# Fitting a minibinder to a periplasmic heavy metal sensor

A surface that mixes hydrophobic side chains with arginines poses a chemical problem: a binder must shield the greasy groups from water without leaving buried charges unpaired. This site on a periplasmic heavy metal sensor from Acidobacteriota was such a surface, and a 74-residue minibinder faced it with two helices.

Target sequence: MIPMLRPALLMTLLLFALPGQAQAEDERPLARFRMDQLQQTVGLPEDQARAVVDRWSRYDREQFEKTQQIQQLRRRFNDILLGPGSEEDKNAKVRPMLEQFVELRRQQADLKFKFEEDIRARLSPAQQVRLIIQVEEMQRRMLEAIRQGGIGNRPGLLRPGMGGGRRGGR

Starting binder: MSIEEKVEKAKELFRDFIKEVLAFTIVLGKYVLKKAAKMKSPQAAARLIQEGGEDIQDVTKAKYYQFKQKVDEL

Here is the predicted structure of the unmutated complex.
Amino acid sequence: MIPMLRPALLMTLLLFALPGQAQAEDERPLARFRMDQLQQTVGLPEDQARAVVDRWSRYDREQFEKTQQIQQLRRRFNDILLGPGSEEDKNAKVRPMLEQFVELRRQQADLKFKFEEDIRARLSPAQQVRLIIQVEEMQRRMLEAIRQGGIGNRPGLLRPGMGGGRRGGR
Amino acid sequence: MSIEEKVEKAKELFRDFIKEVLAFTIVLGKYVLKKAAKMKSPQAAARLIQEGGEDIQDVTKAKYYQFKQKVDEL
């Protein structure tokens, strides 16, 4: 009686477990790195870590798009102000562009607040503390790597291409 | 704020930008190279390294624009 139910249950589970359907083939290395850090260091289960990383990737895209629009506006400001025309003509052209610039900066701040709110909502207080500690540890590793890389040596910062040129241009 | 103080603050912001980029590059670069060394396919390893480099470049560009914005606010 009981043995016959187990084989049927296993067959059903195998049908729902689709091989190759759970792969992350298009996942960027940064997203994969974040997955590993959240699971190993913060202690998130895989499905929760995936949700956080997906939200984080969306935030990165949205923020980068706003940053690009702002930089395009900054270049247009310079072109108008350094170009020909009266002060009055320049003010008329720049006024609506200034309104757009201010709105884009407001939207960047809003994206950041919403992202932080969404991440905090997905994490327990203990997980939030572990994430903070992990970010600080990564920053500590950054500082240690810079110290070992010789950034505190001003001549070394200015010479990365000079060594190669000296050998090549005798 | 005086011009000299703005220049010194801008130098500090640039140094912070460089530190962030270098550290991020080292951390993600080591991770990517470690993963690539475990891959069976040389073509897959090369693609992973290229994609890691693209991610580093994208983050560097984003951090550069954030640095410029902080300097402009001085």

All structures and changes in binding described here were computed, not measured. Each variant was built on the baseline, meaning the best design so far, and its edits were carried forward only where stated. Target residues are always labelled as such, and all others belong to the binder.

## Charged and polar positions on both helices

Benchmarked against the baseline, the K68L variant ranked about equally for predicted binding. Lys68, on helix 2, had sat near the like charge of target Arg74, whereas leucine only grazed target Gln71. Removing the charge brought no evident gain, so any repulsion was probably mild.

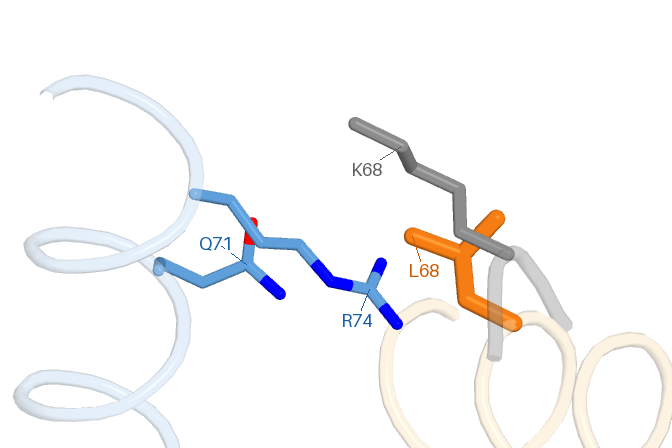
K68L beside target Gln71 and Arg74, with the old side chain gray, the new one orange and the target's residues blue. Here and below, any dashes link polar atoms that lie close in one sampled model; a bond that most other predictions lack is treated as absent in the text.

In the variant combining K19Y and Y31I, predicted recognition of the target was poorer than in the baseline. On helix 1, Lys19 had rested against target Leu143, while Tyr31 had lain against target Arg32, Phe33 and Asp36, hydrogen-bonding to the last. The variant could not be placed reliably. Isoleucine cannot supply that hydrogen bond, but either edit could have caused the decline.

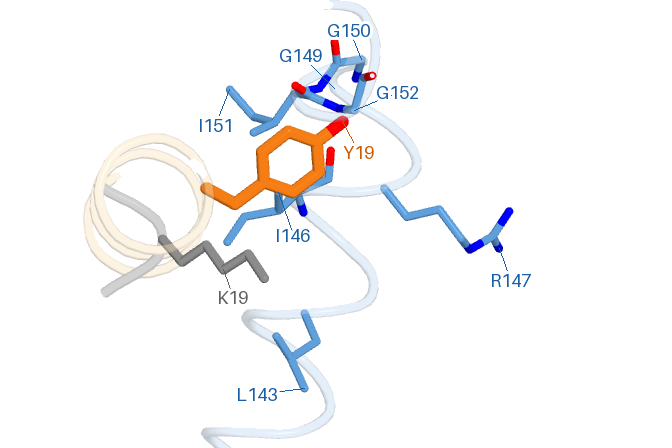
K19Y laid onto the earlier pose, near target Leu143, Ile146 and Ile151.

Predicted affinity with E73Q was essentially unaltered. Glu73, near the end of helix 2, had formed a salt bridge with target Arg105. The neutral glutamine scarcely reached that arginine, and the binder shifted. The bridge may have been worth little, as is common where water competes for both charges.

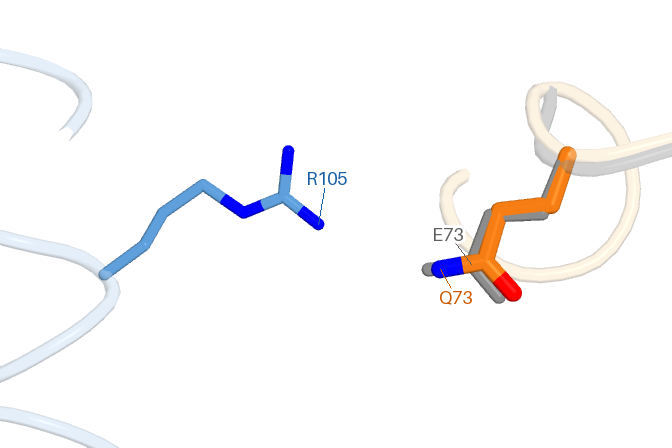
E73Q beside target Arg105, with the old binder laid onto the new pose.

## The middle and early turns of helix 1

After L28F, the binder was predicted to hold the target far more tightly, and this variant became the baseline. Leu28 had touched target Leu30 and Phe33, and phenylalanine kept both while also reaching target Pro29. The broad ring plausibly covered this hydrophobic patch more completely.

The binder also moved, bringing Tyr65 against target Phe64 and Asp72 against target Arg74. Lys68 drew away from that arginine, although Lys35 approached the like charge of target Arg32. One edit had thus altered contacts on both helices.

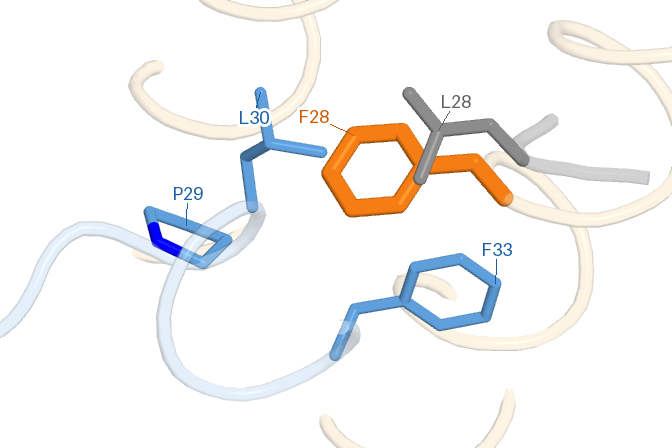
L28F with target Pro29, Leu30 and Phe33.

E12W was computed to be a roughly affinity-neutral change. Neither glutamate nor tryptophan made a lasting target contact from this early turn of helix 1, although the pose shifted and Asp55 settled against target Arg28. A large hydrophobic side chain apparently offered little without a partner.

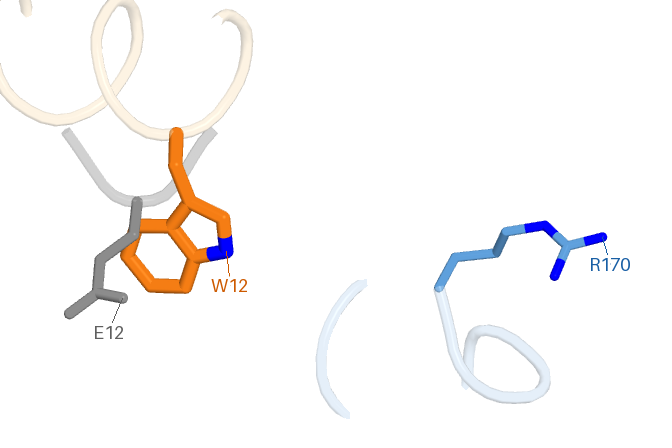
E12W shown with target Arg170.

## Packing and charge across the helix pair

The variant carrying I18Y, V32M and D55L was expected to bind far worse than the baseline. Ile18 had contacted target Leu158, and Val32 had brushed target Pro29. On helix 2, Asp55 had formed a salt bridge with target Arg28 and a hydrogen bond to the backbone of target Leu30. Leucine's side chain can do neither, which made D55L a reasonable suspect, but with three edits and no dependable structure the cause stayed open.

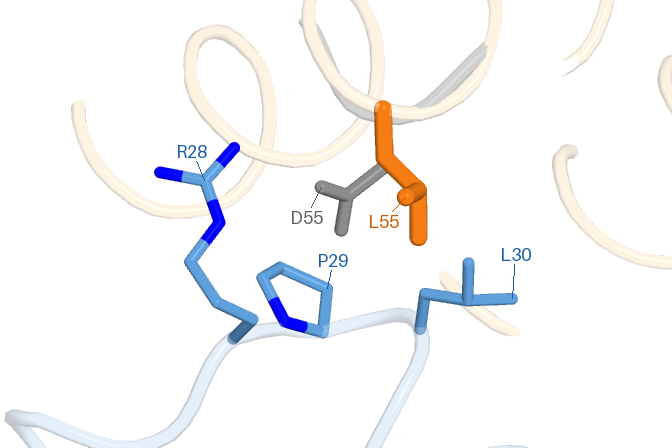
D55L laid onto the earlier pose, beside target Arg28, Pro29 and Leu30.

Compared with the baseline, the variant with F24G and Y65I ranked far lower for predicted binding. Phe24 had leaned on target Leu30, and Tyr65 on target Phe64, Thr67 and Gln71. No trustworthy arrangement emerged for the variant. Glycine removes a packing surface and tends to destabilize helices, while isoleucine branches close to the backbone, so both edits may have contributed.

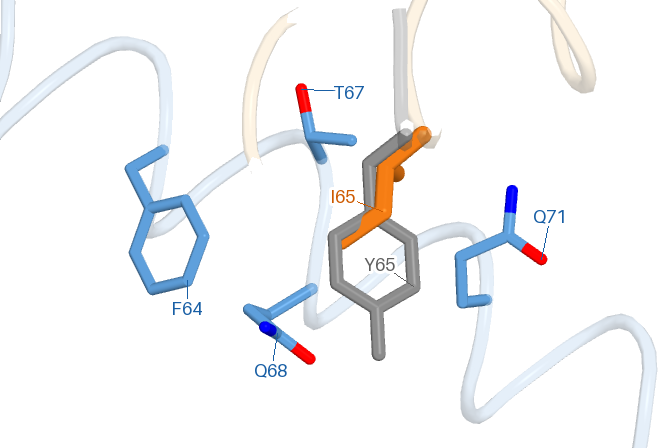
Y65I with target Phe64, Thr67, Gln68 and Gln71.

## The far end of helix 2

With Y65L and E73D together, modelled recognition of the target improved, and both edits entered the baseline. In a shifted pose, Leu65 kept only target Phe64 among the tyrosine's partners. Asp73 formed salt bridges with target Arg74 and Arg105, where glutamate had paired only with the latter. Either the compact hydrophobic contact or the added charge pairing could have explained the gain.

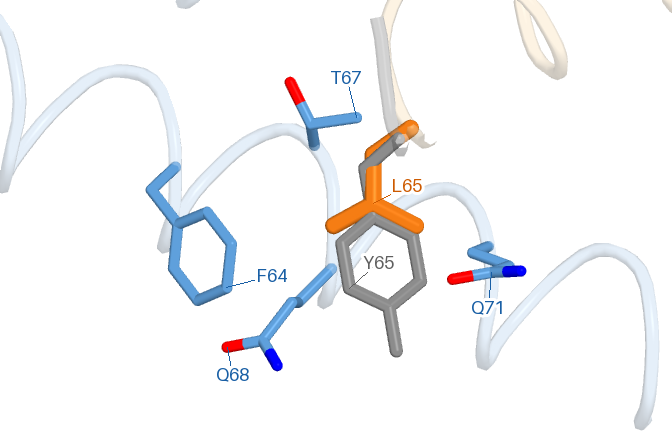
Y65L with target Phe64, Thr67, Gln68 and Gln71.

Predicted affinity with L65K was severely compromised. Lysine lay against target Thr67 instead of target Phe64, the binder moved, and Gln69 lost its hydrogen bond to target Gln108. This single edit suggested that position 65 needed an uncharged surface to set against the target's aromatic ring.

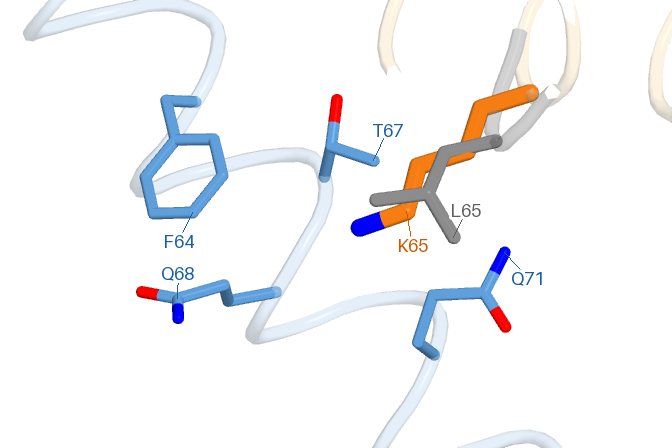
L65K near target Phe64 and Thr67.

## Around target Phe33

After K6Y and V27I, the binder was predicted to hold on about as tightly as the baseline did. Position 6 had no persistent target contact with either side chain. At position 27, isoleucine kept valine's contact with target Phe33 and exchanged target Met142 for target Met138, apparently an even trade between similar nonpolar surfaces.

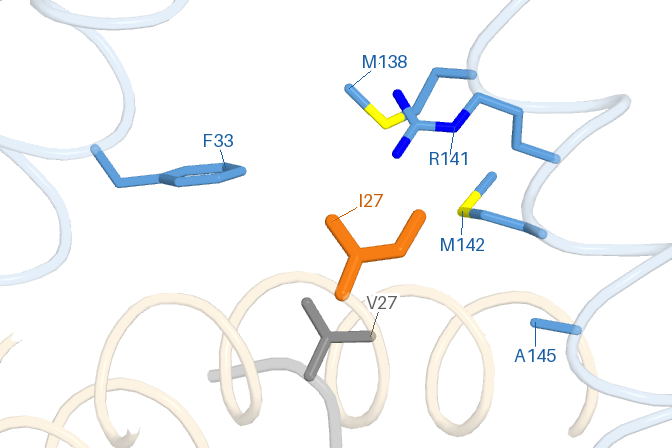
V27I among target Phe33, Met138 and Met142.

Together, Y31Q and K68T were computed to be a strongly affinity-reducing change. The edits removed the tyrosine that had spanned target Arg32, Phe33 and Asp36, along with the lysine that had touched target Gln71, and the new contacts could not be assigned with confidence. Glutamine can hydrogen-bond but lacks a flat ring. Both variants that replaced Tyr31 had fared worse, hinting that the ring mattered, although neither isolated it.

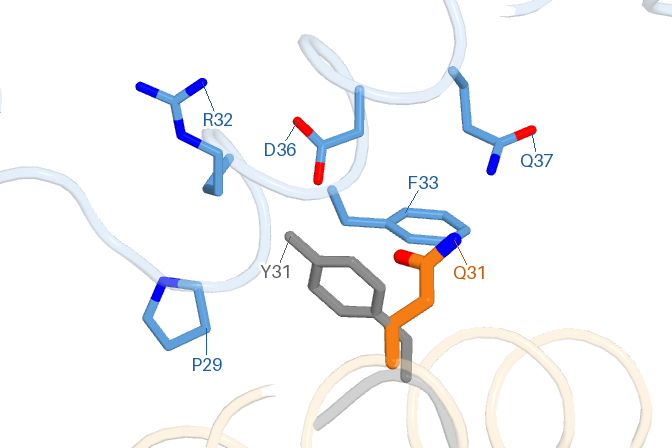
Y31Q laid onto the earlier pose, near target Arg32, Phe33 and Asp36.

The F28I variant was expected to bind worse than the baseline. Isoleucine retained target Phe33 but gave up target Pro29 and Leu30. Val32 picked up the proline contact, while Leu22 lost touch with target Ile146. Since phenylalanine had outranked both leucine and isoleucine, size and shape seemed to count here beyond hydrophobicity alone.

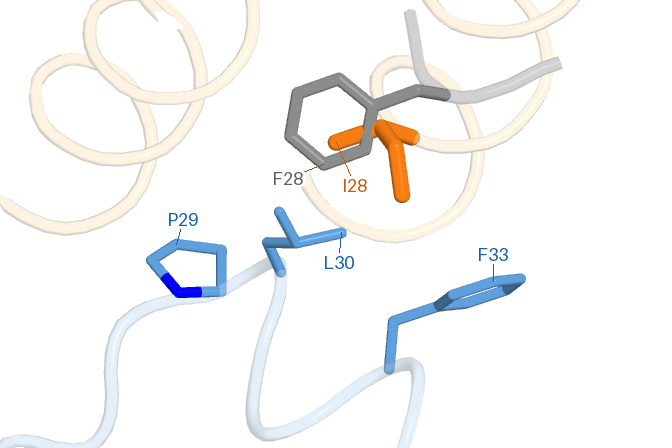
F28I with target Pro29, Leu30 and Phe33.

## Around target Arg28 and across the interface

Set against the baseline, the D55Q variant ranked lower for predicted binding. Glutamine kept the hydrogen bond to the backbone of target Leu30 and still touched target Arg28, but the salt bridge was gone. That arginine also lost its backbone hydrogen bond with Glu51 and its salt bridge with Glu54. The charge on Asp55 therefore appeared to organize a small network.

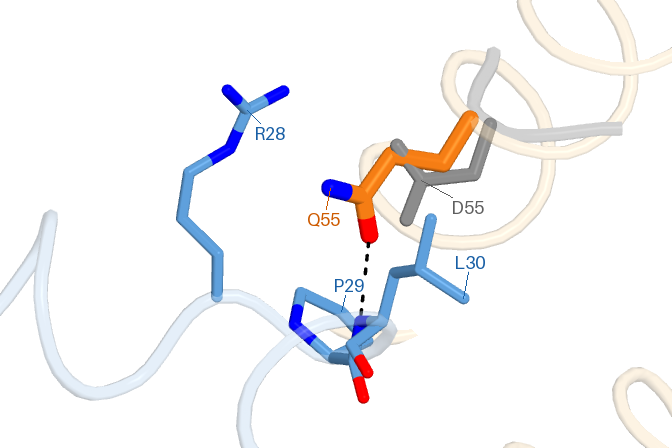
D55Q beside target Arg28, Pro29 and Leu30.

In the variant with I26D, L48I and Q69H, modelled recognition was far poorer than in the baseline. Ile26 had contacted target Ala145, Leu48 had met target Pro29, and Gln69 had hydrogen-bonded to target Gln108. The variant's placement was uncertain. Putting aspartate against a nonpolar surface was plausibly costly, but its effect could not be separated from the others.

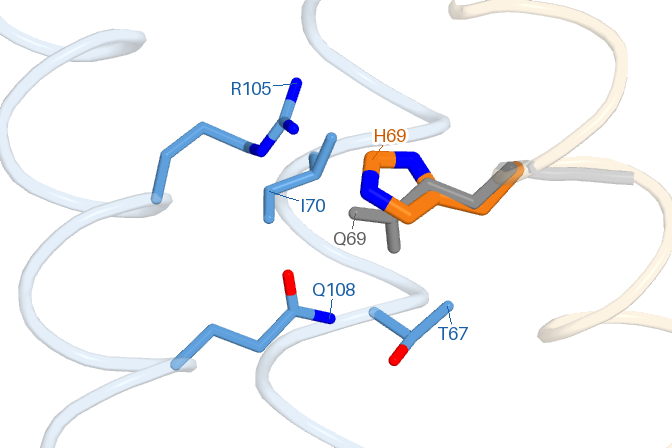
Q69H laid onto the earlier pose, near target Thr67, Ile70, Arg105 and Gln108.

Predicted affinity with A23G, L48F and E51D was improved, and all three edits were carried forward. Asp51 preserved glutamate's contacts with target Arg28 and Pro29 and added a salt bridge to the arginine. Phe48 met target Pro29 as leucine had, and aromatic rings often pair well with proline. Gly23 only skimmed target Met142 and Ile146, against which alanine had packed. Elsewhere, Val27 lost target Phe33, and Lys35 was no longer near the charge of target Arg32. Better electrostatics may have outweighed the lost packing, but no single edit could be credited.

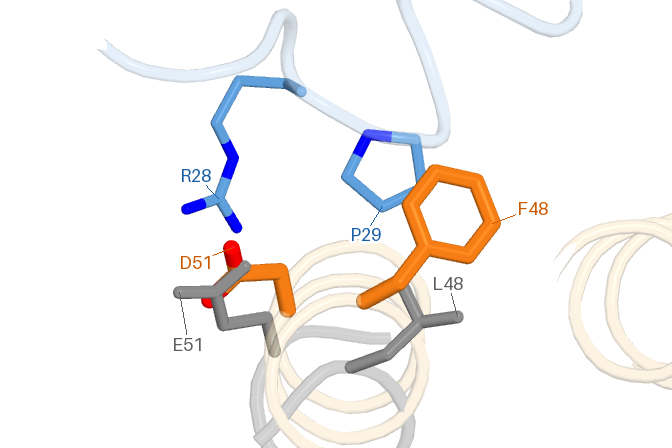
E51D and L48F beside target Arg28 and Pro29.

## The whole interface

This last variant was the best overall. It carried A23G, L28F, L48F, E51D, Y65L and E73D, had a confidently modelled interface, and ranked far above the start for predicted binding.

Final binder: MSIEEKVEKAKELFRDFIKEVLGFTIVFGKYVLKKAAKMKSPQAAARFIQDGGEDIQDVTKAKYLQFKQKVDDL

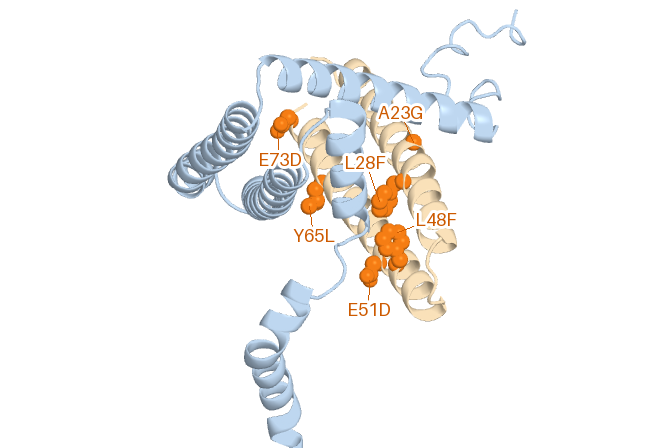
The final complex, with the target pale blue, the binder pale orange and side chains that differ from the start as orange spheres.

The predictions most clearly favored phenylalanine at binder position 28, covering target Pro29, Leu30 and Phe33; aspartate at 55, joining the acids at 51 and 54 around target Arg28; and a nonpolar side chain such as leucine at 65, against target Phe64. Combined edits gave weaker support for tyrosine at 31, hydrophobic residues at 24 and 26, phenylalanine at 48, and aspartates at 51 and 73. The predictions argued against replacing the ring at 28 with a smaller aliphatic side chain, neutralizing position 55, or putting a lysine at 65.